# Reshaping a minibinder for a bacterial ubiquitin-like domain

The target was a bacterial ubiquitin-like domain-containing protein, or possibly one domain of it: MRNIEPLDITATDVTGQNVVNVNALDREMTVRELLESLVPRMRLPPMGNGGRPLTYQARLEREGRHLHSSEVVGEALQTSDRIMLQPTIEAGGC

The starting design was a 64-residue, three-helix minibinder: MSLMELVKRLKELEESGKIDLDELKKLYKEIEKMLKREKYSEDYINYVVKQIKKRIKEIEKKLQ

Nothing here was measured: every structure and every effect is a computed prediction.

On the binder's first helix, Met4 and Val7 shared the target's Met84, and Lys11 paired with its Glu61. Tyr40 and Ser41 made contact from the loop before helix 3. Along that helix, Tyr44 lay against the target's Pro45 and Pro87, while Tyr47 hydrogen-bonded to its Asp13 and Asn18.

Each candidate was built from, and compared with, the best design so far, called the parent sequence.

## Candidate 1: S41A

The binder's loop residue Ser41 rested on target Gly48. Trimming it to alanine was predicted to be beneficial, and the swap was kept. Alanine held the same contact, suggesting that the hydroxyl was unnecessary there.

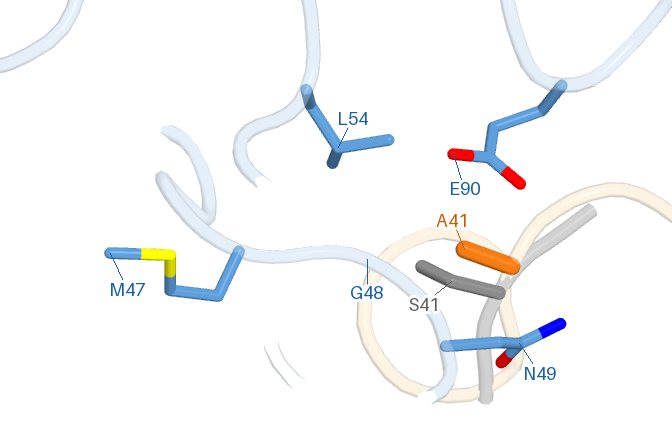
S41A near target Gly48 and Leu54, with the old side chain gray, the new one orange and target residues blue. These views use one predicted model apiece and draw its polar contacts as dashes; the text counts only contacts that most of the models share.

## Candidate 2: V7I

In helix 1, Val7 touched the target's Val14 and Met84. Isoleucine was predicted to be deleterious. It retained only the Val14 contact, and binder Leu10 left target Thr15, although Gln51 gained a backbone hydrogen bond. The extra carbon may have nudged the helix aside.

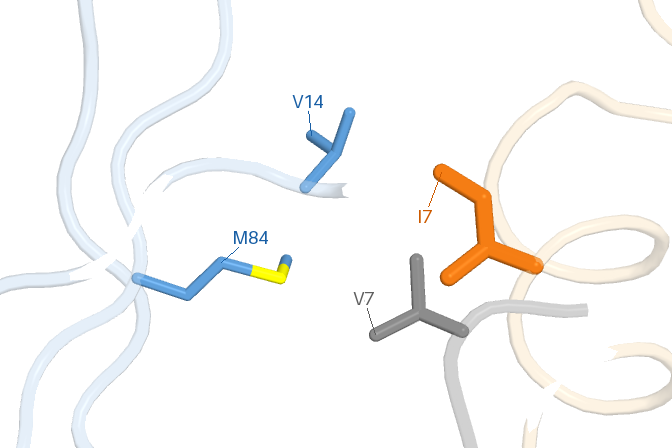
V7I beside target Val14 and Met84.

## Candidate 3: E42M

Glu42, in helix 3, hydrogen-bonded through its backbone to target Asn49. The predicted effect of methionine was deleterious. The bond survived, while binder Val7 lost target Met84, a distant change that offers no clear explanation.

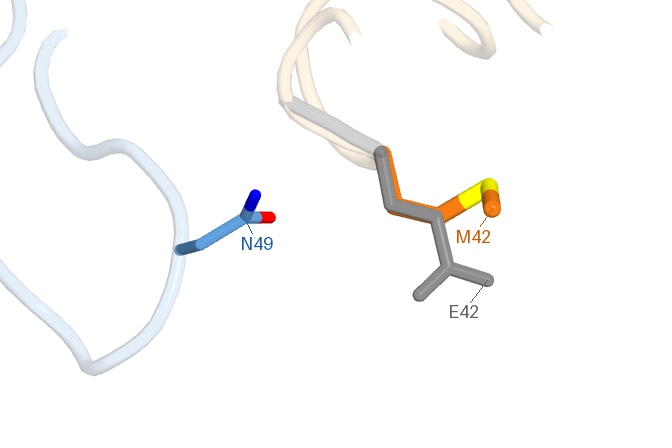
E42M beside target Asn49.

## Candidate 4: V7E, K39M and E42L

Val7 lay on the target's Val14 and Met84, loop residue Lys39 on its Cys94, and Glu42 bonded to its Asn49. Together, the swaps were predicted to be strongly deleterious, leaving no reliable docking arrangement. Putting a charge against a hydrophobic patch is one plausible cause.

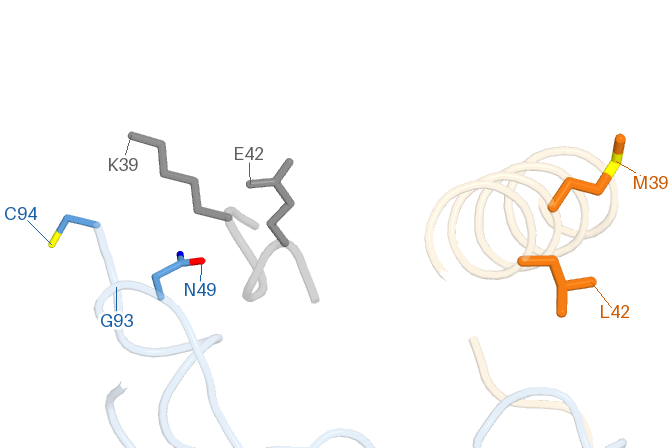
K39M and E42L overlaid on the earlier pose, near target Asn49 and Cys94.

## Candidate 5: Y40A and Y47F

Tyr40 touched target Pro87, while Tyr47 bonded to the target's Asp13 and Asn18 and leaned on its Leu44 and Pro45. This pair was predicted to be highly deleterious, and the binder's placement became uncertain. Phenylalanine lacks the hydroxyl those bonds need, though removing the loop's ring may also have mattered.

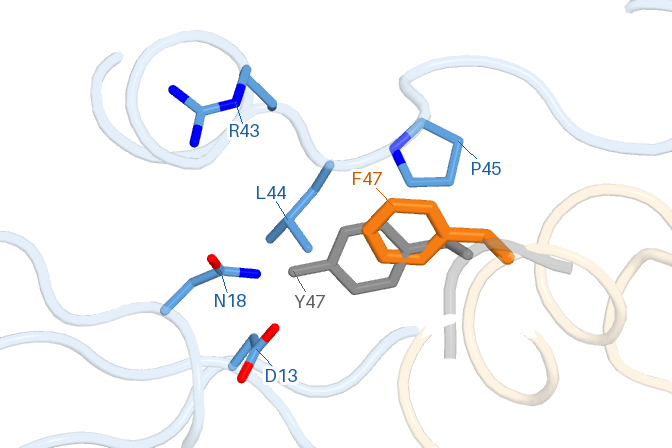
Y47F among target Asp13, Asn18, Leu44 and Pro45.

## Candidate 6: A41L and Q51Y

Ala41 sat against target Gly48, and Gln51, in helix 3, against target Thr15. Enlarging both was predicted to be severely deleterious. No dependable complex emerged, perhaps because one or both side chains lacked room.

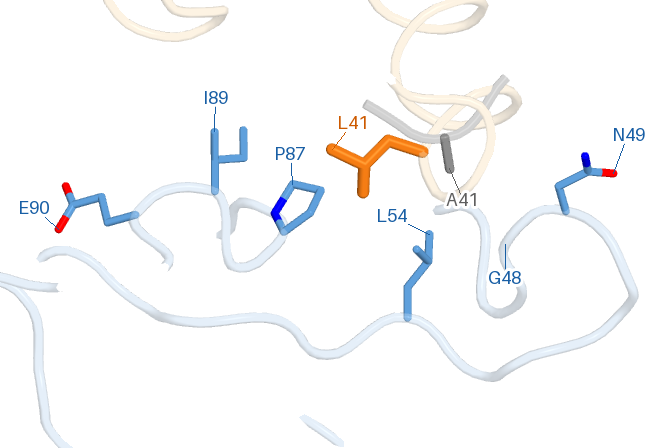
A41L near target Gly48, Leu54 and Pro87.

## Candidate 7: K8M, K11R and D43S

In helix 1, Lys8 had no lasting partner, and Lys11 paired with target Glu61 near the like-charged Arg82. Asp43, in helix 3, grazed target Pro45 and Met47. Predicted to be beneficial, all three swaps entered the parent sequence.

Arg11 kept the salt bridge and added a hydrogen bond to target Thr12, Ser43 bonded to the backbone of target Met47, and Met8 remained unengaged. Either new bond could have helped.

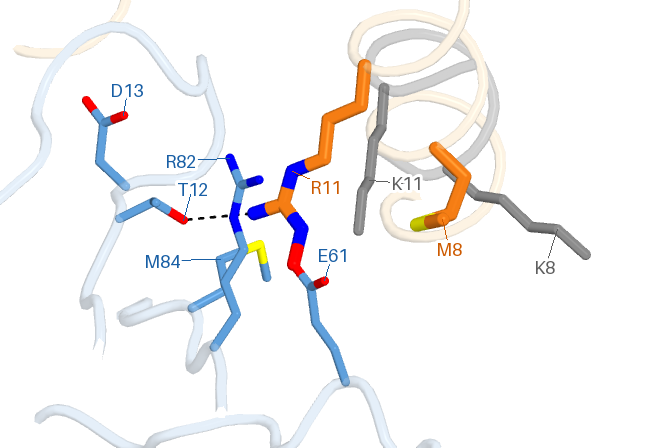
K11R and K8M with target Thr12, Glu61 and Arg82.

## Candidate 8: R11K, Y40R and Y47L

Arg11 engaged the target's Thr12 and Glu61, Tyr40 its Pro87 and Ile89, and Tyr47 its Asp13 and Asn18. The combination was predicted to be strongly deleterious and could not be placed with confidence. Leucine's inability to replace Tyr47's hydrogen bonds probably contributed.

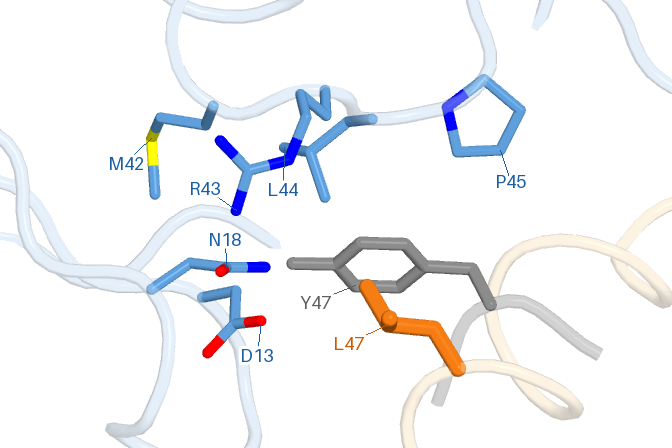
Y47L facing target Asp13, Asn18 and Pro45.

## Candidate 9: Y28N and Y40H

Tyr28, in helix 2, only brushed target Gln17, whereas Tyr40 covered target Pro87 and Ile89. Replacing both was predicted to be highly deleterious, with no trustworthy binding geometry. Tyr28 might support the binder's own fold, but its effect was not isolated.

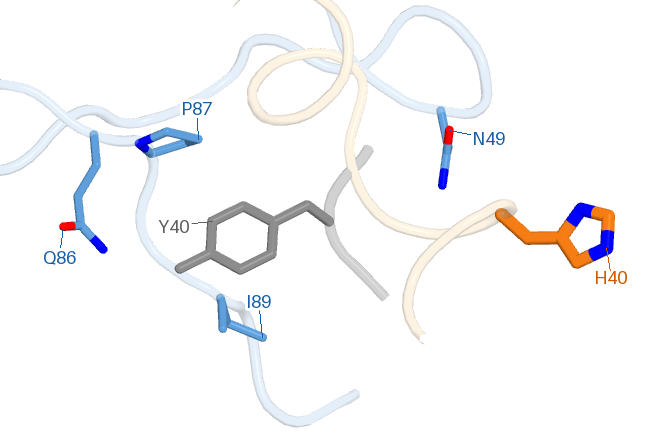
Y40H superimposed on the earlier pose, near target Gln86, Pro87 and Ile89.

## Candidate 10: L3F, E14K and E38R

From helix 1, Leu3 skimmed the target's Val14 and Gln86, and Glu14 its Gln17. Glu38, in helix 2, just reached its Ile89. The swaps were predicted to be deleterious. Phe3 settled on target Val14 and Lys14 bonded to the backbone of target Gly16, but binder Val7 lost target Met84. The added contacts apparently did not offset the costs.

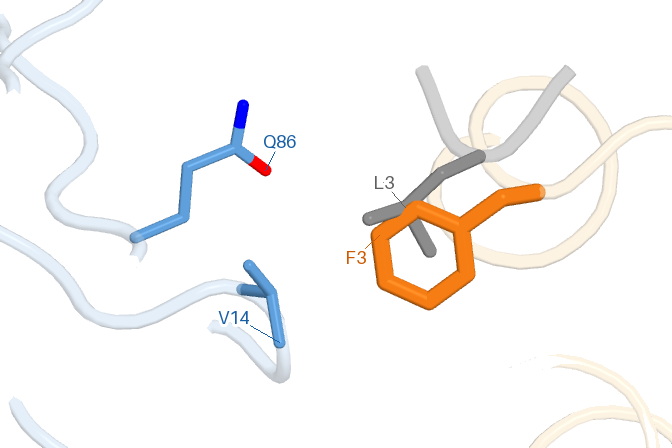
L3F beside target Val14 and Gln86.

## Candidate 11: I52M

Ile52, in helix 3, lightly touched target Thr15. Methionine was predicted to be beneficial and was carried forward. It found no steady partner, while binder Glu14 gained a hydrogen bond to target Gln17 and Val7 lost both its contacts. These shifts do not readily explain the gain.

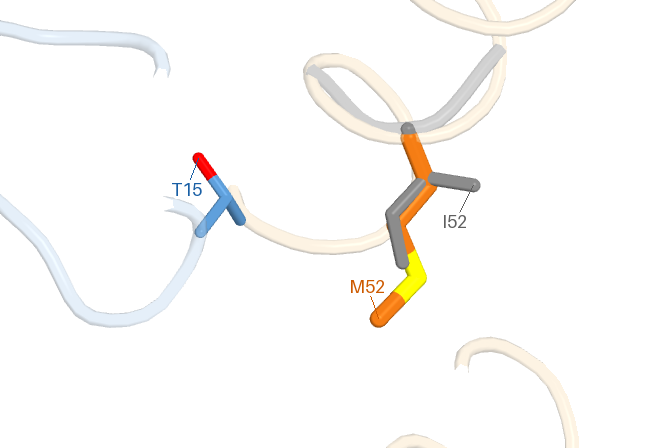
I52M near target Thr15.

## Candidate 12: L10S, E38A and Y47H

Leu10, in helix 1, rested on the target's Thr15, Glu38 grazed its Ile89, and Tyr47 bonded to its Asp13 and Asn18. The predicted effect was severely deleterious. His47 kept only target Pro45, Ser10 disengaged, and binder Glu15 lost a salt bridge to target Arg82. Histidine was probably too short to reach tyrosine's polar partners.

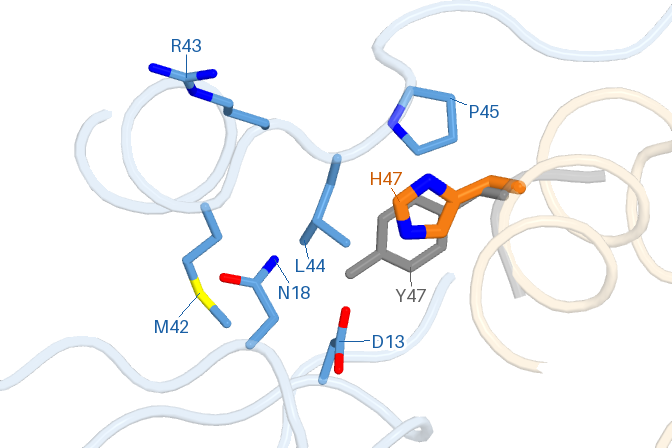
Y47H with target Asp13, Asn18 and Pro45.

## Candidate 13: M4Y and Y40N

Met4 lay against the target's Arg59 and Met84, and Tyr40 against its Pro87 and Ile89. The pair was predicted to be beneficial and joined the parent sequence.

Tyr4 kept Arg59 and bonded to the backbone of target Glu61, while Asn40 kept Ile89 and bonded to target Gln86. Binder Val7 regained its contacts and Met8 reached Glu61, though Glu15, Ala41 and Glu42 each lost an interaction. The new hydrogen bonds may have reseated the binder, but neither swap alone can be credited.

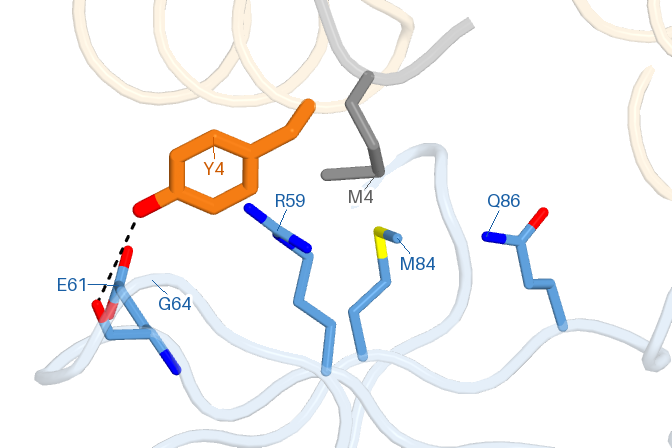
M4Y among target Arg59, Glu61 and Met84.

## Candidate 14: L3I and Y28L

Leu3 made glancing contact with the target's Val14 and Gln86, as did Tyr28 with its Gln17. These swaps were predicted to be strongly deleterious, leaving the docking unresolved. Such faint contacts explain little, so disturbed packing within the binder is a possibility.

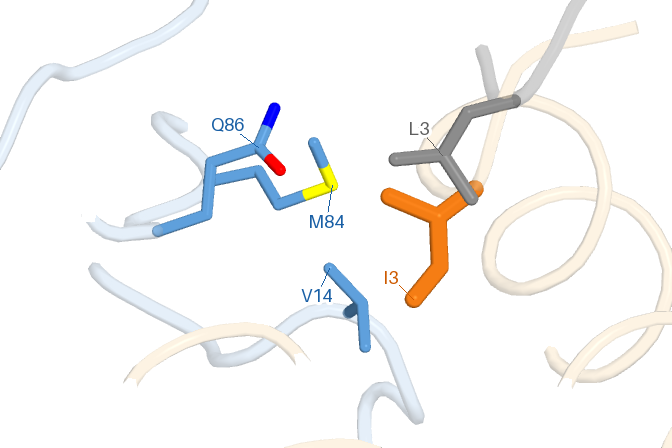
L3I laid over the earlier pose, near target Val14, Met84 and Gln86.

## Candidate 15: Y4H and E42D

Tyr4 engaged the target's Arg59 and Glu61, while Glu42 hardly reached its Asn49. Shortening both was predicted to be highly deleterious, and no convincing complex formed. Histidine may have been unable to span the gap to Glu61's backbone.

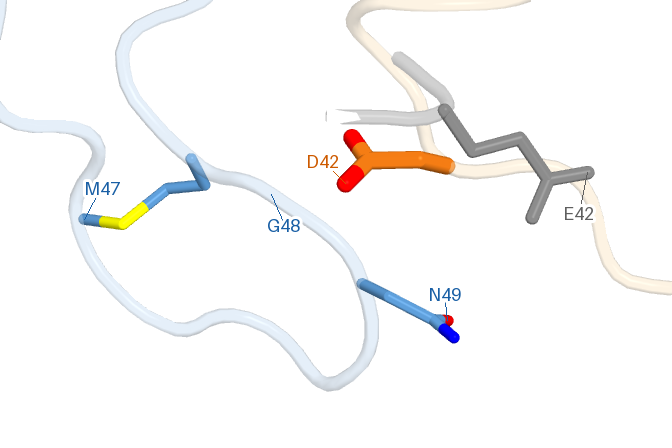
E42D near target Met47, Gly48 and Asn49.

## Candidate 16: Y44F and Q51M

Tyr44 nestled among the target's Val14, Pro45, Tyr56, Gln86 and Pro87, hydrogen-bonding to its backbone at Val14 and Leu85. Gln51 brushed target Asp13, Thr15 and Gln17. The pair was predicted to be deleterious.

Phe44 preserved the packing but lost both bonds, and binder Tyr4 and Asn40 lost theirs. Met51's closer contact with Thr15 and Gln17 seemingly could not compensate.

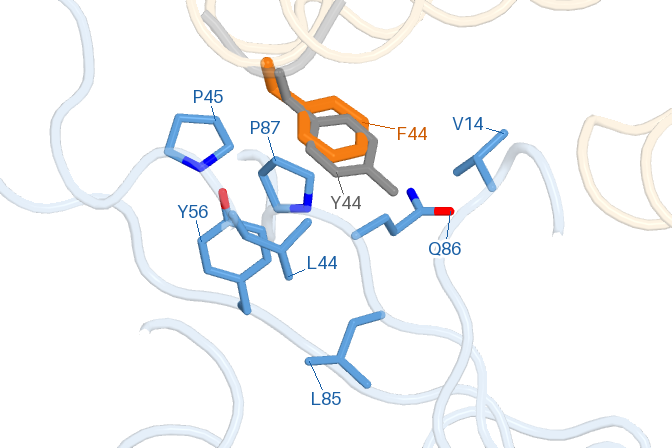
Y44F surrounded by target Val14, Pro45, Tyr56, Leu85 and Pro87.

## Candidate 17: E14D and Y44F

Glu14 bonded to target Gln17, and Tyr44 to the target's backbone. Changing both was predicted to be strongly deleterious. The shorter Asp14 scarcely reached Gln17, and the hydrogen bonds from binder positions 4, 40 and 44 vanished again. Losing the Gln17 bond as well may explain the larger setback.

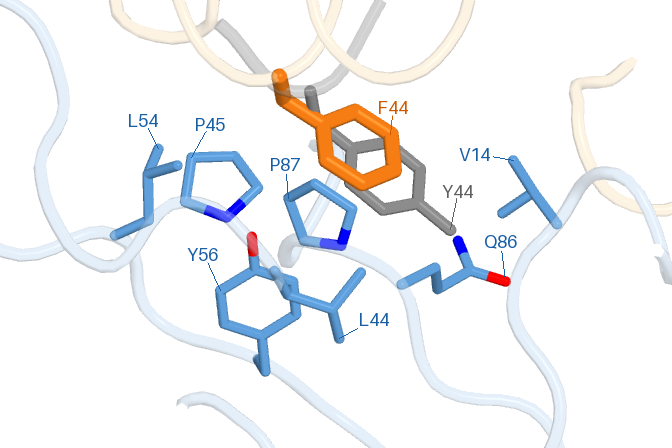
Y44F with target Val14, Pro45, Tyr56 and Pro87.

## Candidate 18: E14L, N40W and R55S

Glu14 bonded to the target's Gln17 and Asn40 to its Gln86, while Arg55, in helix 3, leaned on Gln17. The trio was predicted to be severely deleterious. Trp40 covered target Gln86, Pro87 and Ile89, and Ser55 still touched Gln17, but binder positions 4, 14 and 40 lost their hydrogen bonds. Those losses probably outweighed new contacts from binder Glu15 and Tyr28.

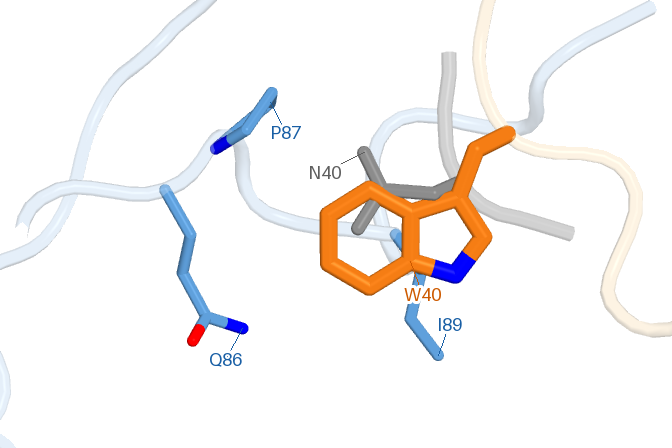
N40W against target Gln86, Pro87 and Ile89.

## What this target wants

Candidate 13 was the best overall, predicted to be far better than the start. It carried M4Y, K8M, K11R, Y40N, S41A, D43S and I52M: MSLYELVMRLRELEESGKIDLDELKKLYKEIEKMLKREKNAESYINYVVKQMKKRIKEIEKKLQ

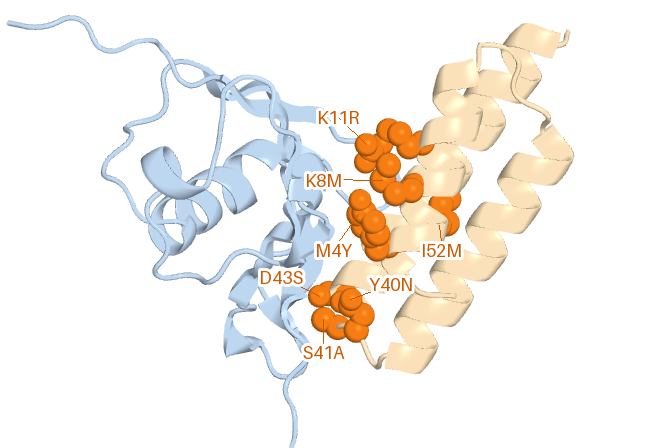
The final complex, with the target pale blue, the binder pale orange and side chains that differ from the start as orange spheres.

The predictions favor tyrosines at binder positions 44 and 47, each combining ring packing with hydrogen bonds: Tyr44 to the target's backbone at Val14 and Leu85, and Tyr47 to its Asp13 and Asn18. Every candidate replacing either fared worse, though always alongside other swaps. Nearby, they favor compact residues, with Asn40 bonding to target Gln86, Ala41 fitting against target Leu54 and Pro87, and Ser43 reaching the backbone of target Met47.

On helix 1, the preferred set is Tyr4 against the target's Arg59, a small hydrophobic Val7 over its Val14 and Met84, a positive residue at 11 for its Glu61, and Glu14 for its Gln17.

The predictions argue against bulk or charge at position 7 and against trading hydrogen bonds for hydrophobic surface. They also suggest caution with binder residues such as Tyr28, which hardly meet the target but may hold the fold together.